The target is Alba, a DNA/RNA-binding protein from Thermoprotei: MGEESKITIGNKPLIDYIVSLAILFNQGIRRIIIRGSGDKISKAIAVYNALKERMGDAVKLNDVRIGSENRRGRMVSYIEIVVEKVL

The starting design is a 94-residue minibinder: QRKKLAKFYLRLLKKIKKRVKELIKRKPKSNPETVEKLKKIYKRLQELIDRIENGEKPNIDDLKEVMRSLQNIGDDVILNIAIYEIFFDSEFAQ

Predicted starting complex, target first:
């Protein structure tokens, strides 16, 4: 869908990701994939939880995707949390 | 469009600035350190508004800096109001 965007979780403060998510939704993106790999899996979940806590019923958990990728001979676990703006 | 983005950022920053000023006025002696932090945030907001009004492109990193500063105040009310305004503000409702 051309109405999706992806945010990959890195080392920035959690509030930075919340602001990015809010702006993307304001700009008309309907679904956002919050992606975390390796040691960033728990942080991706924390970003989603913090967004949901603040926005409540205005956001919807659309899907959770988990798996592993082989990157240069190493398996790296990941999570993708698909969040949708309800209103 | 760039004009819609500038309008959105100006509208948002001005709303936050107004709210920060109201907090400074309502609780001038509740915590001197908190008041000084709010005054610094107010000054920074004015600087960002002036730069955008003078034609500078809005920068999300500057907004994130402001939001981090608001979080450091320790009063979640203004932070949550600002996040809510970002989430629900319609740049097409002019």
């Amino acid at each position: 869908m051309g109405e999706e965007s992806k945010i990959t979780i890195g080392n920035k403060p959690l509030i930075d990701y919340i602001v990015s998510l809010a702006i993307l939704f304001n700009q008309g993106i309907r679904r956002i994939i919050i992606r975390g790999s390796g040691d960033k899996i728990s942080k991706a979940i924390a970003v989603y939880n913090a967004l949901k806590e603040r926005m409540g019923d205005a956001v919807k958990l659309n899907d959770v995707r988990i798996g592993s990728e082989n990157r240069r001979g190493r398996m790296v676990s990941y999570i993708e949390i698909v969040v949708e703006k309800v209103l | 469009q760039r004009k819609k983005l500038a309008k959105f950022y100006l509208r948002l920053l001005k709303k936050i600035k107004k709210r920060v000023k109201e907090l400074i006025k309502r609780k001038p002696k509740s915590n001197p350190e908190t008041v000084e932090k709010l005054k610094k945030i107010y000054k920074r907001l004015q600087e960002l508004i002036d730069r955008i009004e003078n034609g500078e492109k809005p920068n999300i990193d500057d907004l994130k800096e402001v939001m981090r500063s608001l979080q450091n105040i320790g009063d979640d009310v203004i932070l949550n109001i600002a996040i809510y305004e970002i989430f629900f503000d319609s740049e097409f409702a002019q």

The site is largely helical. Target Ile15, Ile18, Val19, Ala22 and Ile23 form a hydrophobic strip, with Asp16 near one end and Asn26 at the other, while Arg54, Met55 and Ala58 lie alongside. The binder covers this surface mainly with its third and fourth helices. Every structure and outcome here is predicted, and none is measured. Each mutant is compared with the baseline, the best design so far, and edited residues always belong to the binder.

The first mutant combines Lys7Arg, Ile83Val and Ile86Ala, and it scores below the baseline. Position 7 makes no steady contact in either form. On helix 4, Val83 still meets target Ile18 and Arg54, but Ala86 loses the packing against target Ala22 and Ile23. Thinner coverage of the hydrophobic strip is the likely cost.

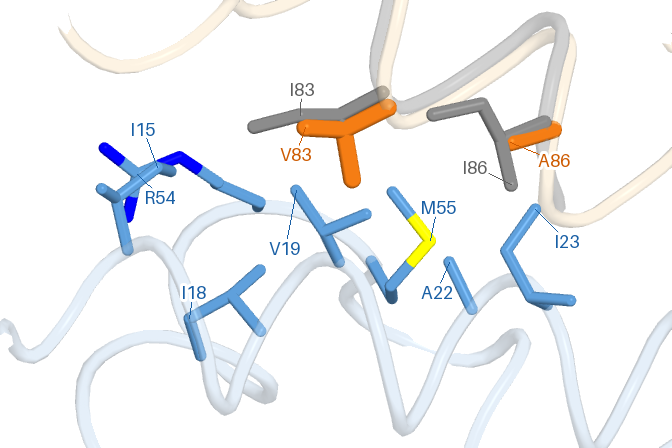
Ile83Val and Ile86Ala near target Ile18, Ala22, Ile23 and Arg54, with old side chains gray, new ones orange and target residues blue. Each close-up shows one of several predicted models, with close polar atoms joined by dashes; the text follows the consensus of the predictions, so the two can differ.

With Phe8Ser, Arg68Lys and Asp89Phe, the predicted effect is strongly negative. The mutant has no reliable placement, so only the old contacts offer clues. Phe8 rests on target Asn26, while Arg68 lies across target Pro13 and Ile15 and forms a salt bridge with Asp16. Lysine keeps the charge but may not reproduce arginine's reach and flat packing surface.

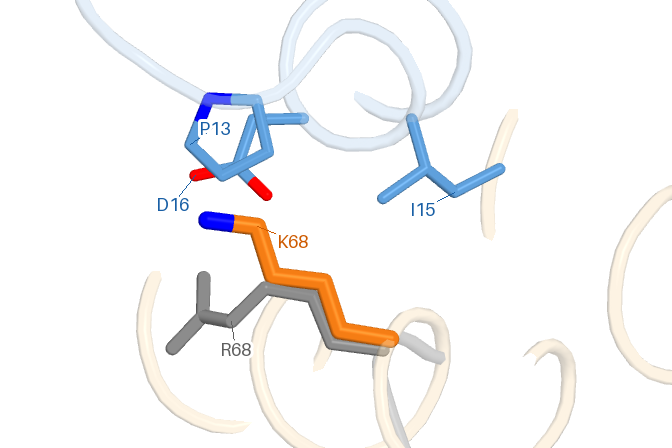
Arg68Lys, overlaid on the baseline pose, beside target Pro13, Ile15 and Asp16.

Lys64Glu, Arg68Met and Phe87Ala together score far below the baseline. The binding geometry becomes uncertain. Both Lys64 and Arg68 adjoin target Asp16, so removing their positive charges and adding an acid plausibly creates repulsion. Alanine also removes a ring that reaches target Ala22, Phe25, Met55, Ala58, Val59 and Lys85.

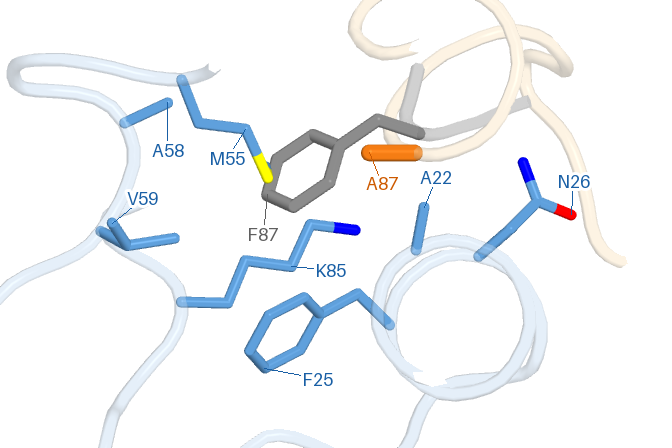
Phe87Ala among target Ala22, Phe25, Met55 and Val59.

Combining Lys64His, Gln71Asp and Phe87Ala leaves predicted affinity about level, and the baseline stays. His64 keeps the packing on target Asp16 and Val19 but drops a hydrogen bond to Ser20, and Asp71 still touches target Ile15. Ala87 retains target Ala22 and bonds backbone to backbone with Asn26, while binder Asp76 gains a salt bridge to target Arg54. These gains may offset the missing ring.

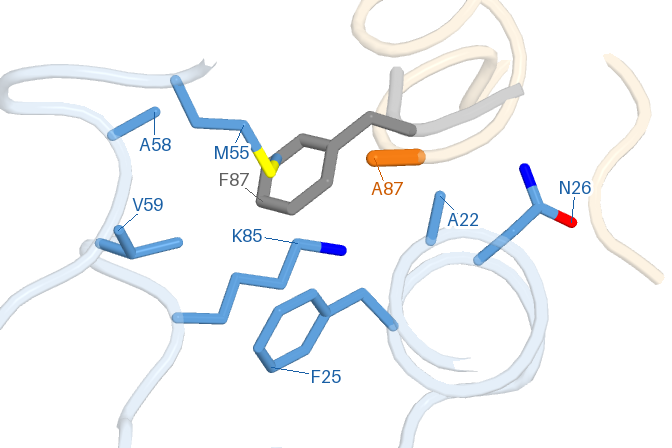
Phe87Ala with target Ala22, Phe25, Asn26 and Met55.

With Lys64Pro, Phe87Val and Glu91His, the modelled interface deteriorates sharply. No dependable arrangement emerges. Proline lacks the backbone hydrogen that a helix needs and could distort helix 3 where it meets target Asp16 and Val19. Valine also shortens the reach of position 87, whereas Glu91 has no steady contact to lose.

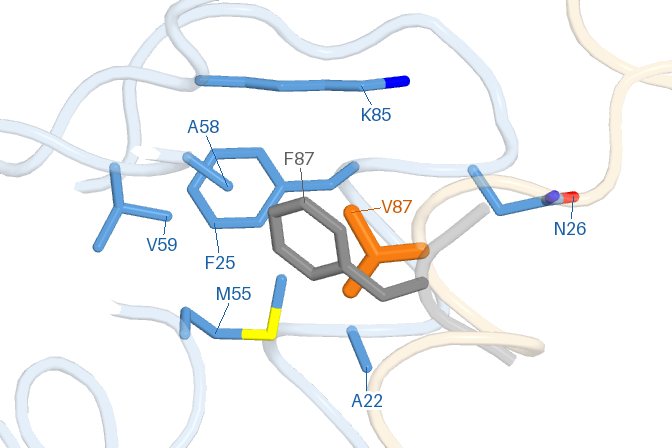
Phe87Val facing target Ala22, Phe25 and Met55.

The mutant carrying Arg68Thr, Gln71Leu and Asn80Pro scores far below the baseline. Its position on the target is unresolved. Threonine cannot replace the salt bridge to target Asp16, and proline removes the side chain that hydrogen-bonds to target Arg54, perhaps bending helix 4 as well.

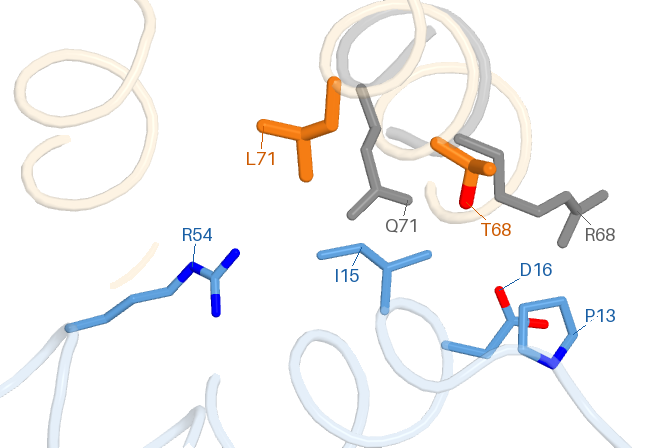
Arg68Thr and Gln71Leu, overlaid on the baseline pose, near target Pro13, Ile15 and Asp16.

For Lys4Arg, Gln71Asp and Phe92Asp, the predicted effect is positive, and all three edits enter the baseline. Positions 4 and 92 have no lasting target contact before or after, and Asp71 only grazes target Ile15, against which glutamine packs. The contacts do not explain the gain.

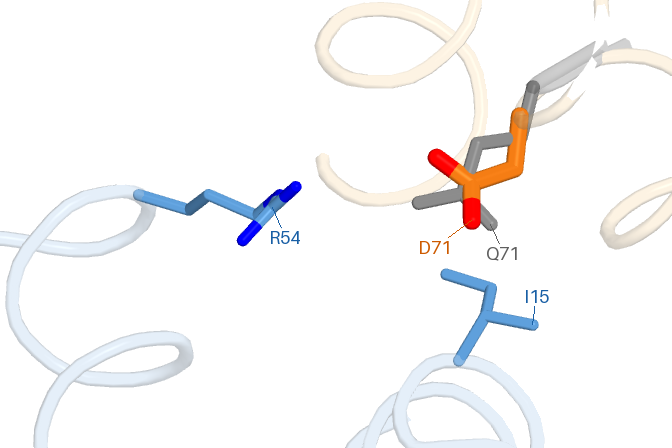
Gln71Asp near target Ile15 and Arg54.

With Phe8Tyr, Asn80Ser and Phe87Ala, the modelled interface improves, and this mutant becomes the baseline. Tyr8 keeps target Asn26 but leaves Ile23, and Ser80 packs against target Arg54 in place of a hydrogen bond. Ala87 touches target Ala22 and Met55, and its backbone hydrogen-bonds to Asn26. Binder Leu79 shifts from target Ile15 to Arg54, and binder Asp76 again bridges to Arg54, despite the nearby target Glu53. The earlier level-scoring Ala87 mutant also has this bridge, so losing the ring may let helix 4 settle differently, though no edit is tested alone.

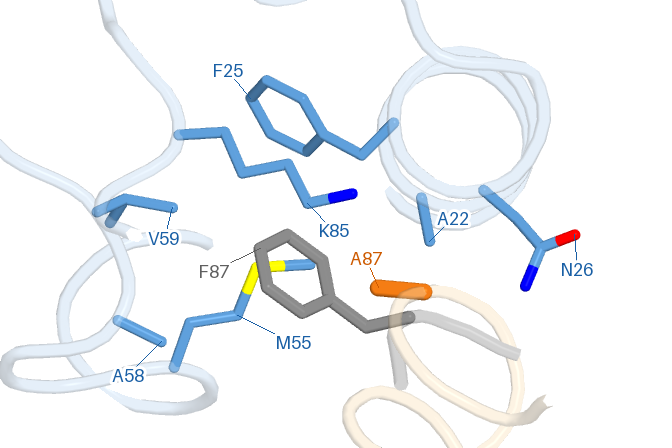
Phe87Ala beside target Ala22, Asn26 and Met55.

Ile83Leu, Tyr84Asn and Ala87Glu make predicted affinity decrease steeply. Leu83 keeps target Ile18 but trades Arg54 and Met55 for Ile15, and Asn84 loses a faint touch on target Ala58. Glu87 gives up target Ala22 and Met55, a nonpolar patch poorly suited to a charge. The salt bridge from binder Asp76 also disappears, suggesting that helix 4 has shifted.

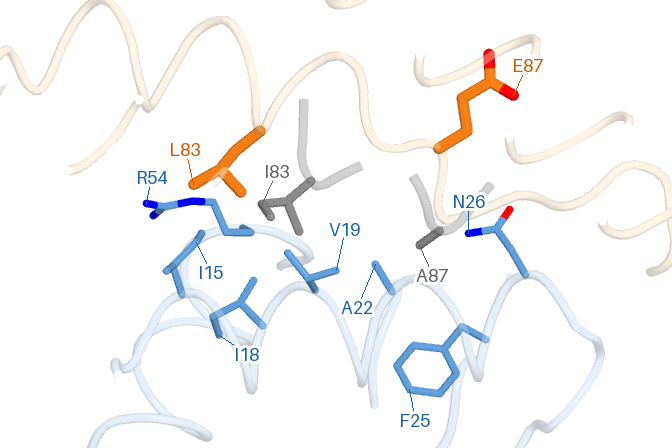
Ile83Leu and Ala87Glu with target Ile15, Ile18, Ala22 and Asn26.

The predicted effect of Lys64His, Ser80Glu and Phe88Trp is strongly negative. His64 loses the bond to target Ser20, as it does in the level-scoring mutant. Glu80 still meets target Arg54, and Trp88 keeps target Met55, Ala58 and Lys85. However, binder Ala87 loses target Met55 and its backbone-to-backbone bond with Asn26, so the bulkier side chains may be prying helix 4 away.

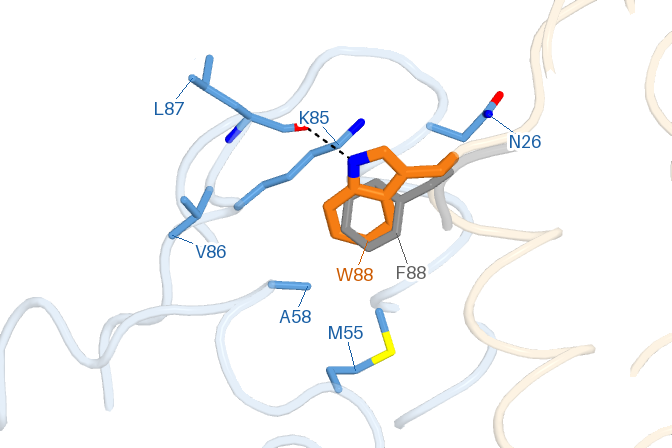
Phe88Trp against target Met55, Ala58 and Lys85.

Arg68Asn, Asp76Tyr and Asp89Thr score far below the baseline. Asn68 reaches only target Ile15, and Tyr76 lies against target Glu53 and Arg54 without a charge to offer. Thr89 preserves a backbone bond to target Asn26. Losing the salt bridges to both Asp16 and Arg54 on the target is the simplest explanation.

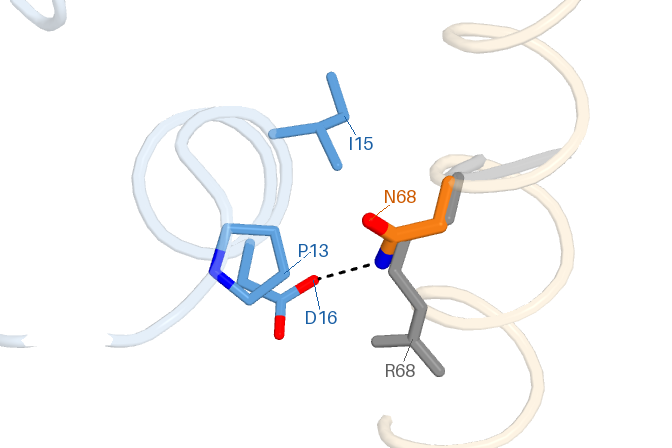
Arg68Asn near target Pro13, Ile15 and Asp16.

With Met67Phe, Arg68His and Asp89Ser, predicted affinity decreases greatly. The complex cannot be modelled with confidence. Histidine is shorter than arginine and mostly neutral, making it a poorer partner for target Asp16, and a rigid ring at 67 may not fit where flexible methionine meets target Val19.

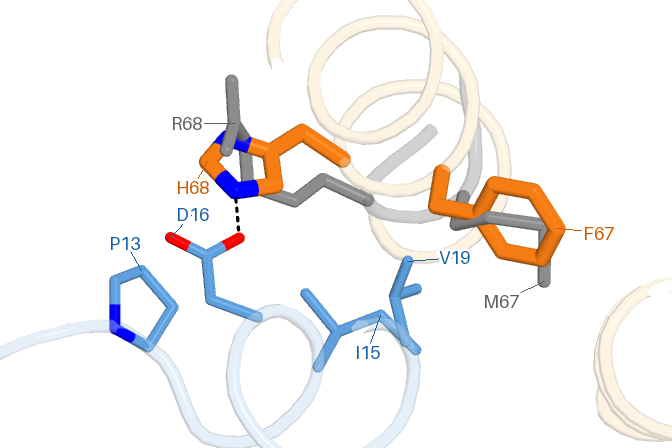
Arg68His and Met67Phe beside target Ile15, Asp16 and Val19.

Under Tyr8Thr, Ile60Trp and Arg68Phe, the modelled interface deteriorates markedly. Thr8 scarcely reaches target Asn26, while Trp60 stays on target Ile23. Phe68 covers target Pro13, Ile15 and Asp16 but cannot pair charges. Binder Lys64 takes over the salt bridge, apparently without making up for the losses, which include binder Leu63 leaving target Val19 and binder Leu79 and Ile83 leaving target Arg54.

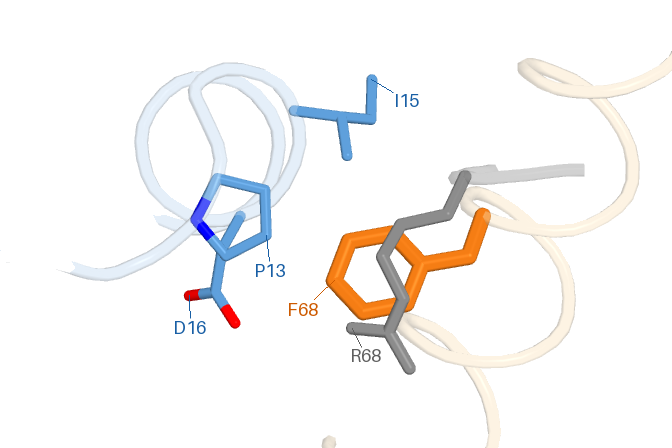
Arg68Phe facing target Pro13, Ile15 and Asp16.

Met67Val, Arg68Tyr and Ser80Asp have a large negative predicted effect. There is no trustworthy structure from which to read new contacts. Tyrosine removes the charge facing target Asp16, and valine, shorter and less comfortable in a helix than methionine, may cover target Val19 poorly.

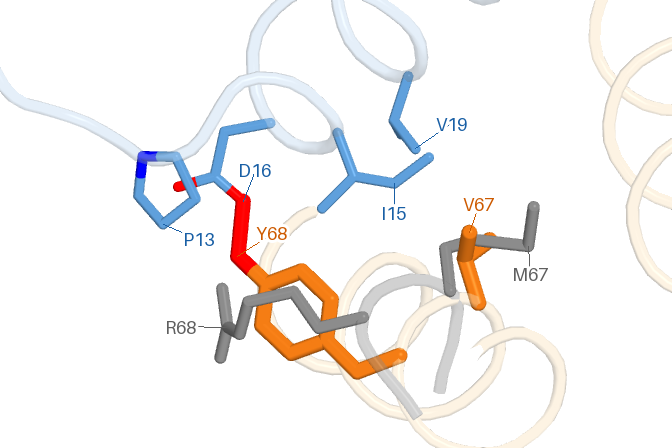
Arg68Tyr and Met67Val with target Pro13, Asp16 and Val19.

The mutant with Leu63Arg, Asp71Gln and Tyr84Phe scores far below the baseline. How it would dock is unclear. Asp71 and Tyr84 make only glancing contacts, whereas Leu63 sits on target Val19. Placing a charge against that hydrophobic residue is a plausible cause, though reversing the edit at 71 may contribute.

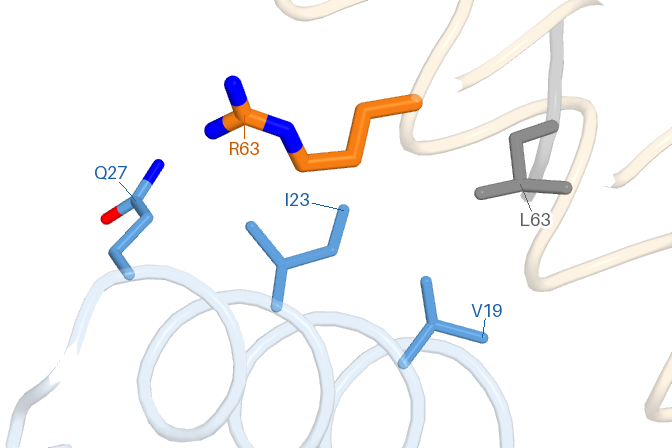
Leu63Arg, overlaid on the baseline pose, near target Val19, Ile23 and Gln27.

With Leu63Tyr, Lys64Gln and Ala87Ser, predicted affinity decreases sharply. The binder finds no well-defined position. Tyrosine may crowd target Val19, glutamine removes a positive charge near target Asp16, and serine brings a hydroxyl to the nonpolar patch at target Ala22 and Met55. Their contributions cannot be separated.

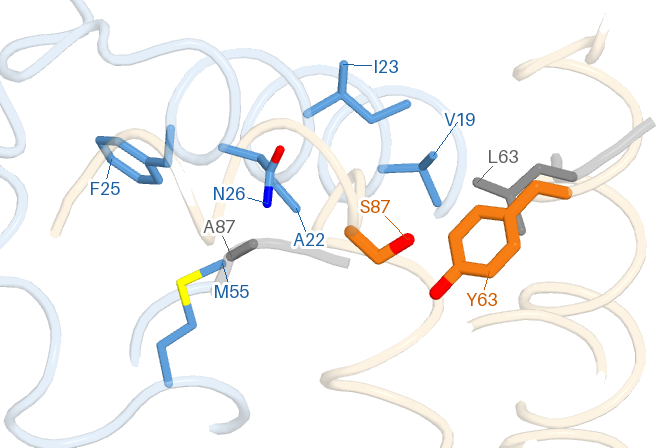
Ala87Ser and Leu63Tyr, overlaid on the baseline pose, with target Val19, Ala22 and Met55.

For Tyr8Lys, Lys64Leu and Ser80Asp, the predicted effect is strongly negative. Lys8 gains hydrogen bonds to target Asn26, while Leu64 keeps its packing but cannot bond to target Ser20. Asp80 forms a salt bridge with target Arg54 as binder Asp76 loses its own, so the two acids may compete. Binder Leu63 and Arg68 also slip off target Val19 and Pro13, respectively. New bonds have to be weighed against what disappears elsewhere.

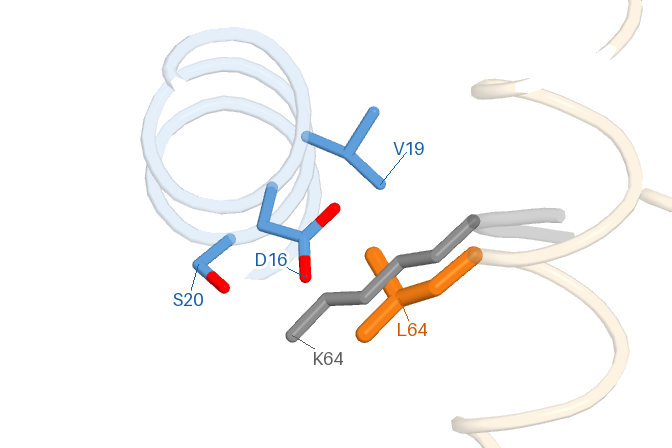
Lys64Leu beside target Asp16, Val19 and Ser20.

The best design carries Lys4Arg, Phe8Tyr, Gln71Asp, Asn80Ser, Phe87Ala and Phe92Asp. It scores far above the start, and its interface is confidently predicted.

Its sequence is: QRKRLAKYYLRLLKKIKKRVKELIKRKPKSNPETVEKLKKIYKRLQELIDRIENGEKPNIDDLKEVMRSLDNIGDDVILSIAIYEIAFDSEDAQ

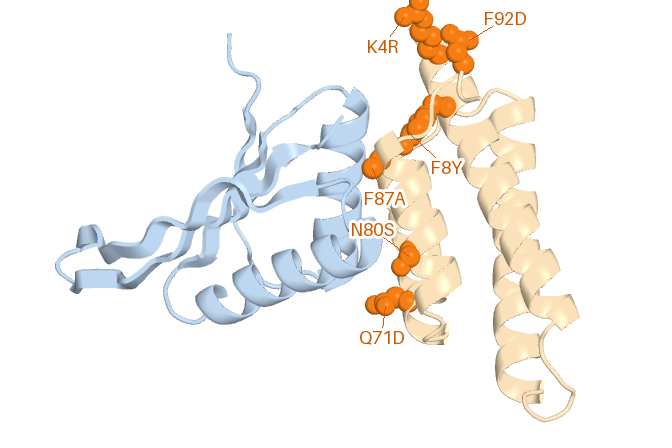
The final complex, with the target pale blue, the binder pale orange and side chains that differ from the start as orange spheres.

Against this target, the predictions favor hydrophobic coverage of the central strip with complementary charges beside it. On binder helix 3, that means Ile60 on target Ile23, Leu63 and Met67 on target Val19, and Lys64 bonding to target Ser20. Arg68 supplies both packing and a salt bridge to target Asp16, and every mutant replacing it scores far lower, although each carries other edits too.

On helix 4, the predictions favor Asp76 paired with target Arg54, supported by Leu79 and a small, neutral Ser80. Ile83, Ile86 and Phe88 provide nonpolar packing, and a compact Ala87 appears to let the backbone approach target Asn26, which binder Tyr8 also touches. As far as combined edits can show, the predictions disfavor prolines in these helices, charges at 63 or 87, acids at 80, and trimming Ile86.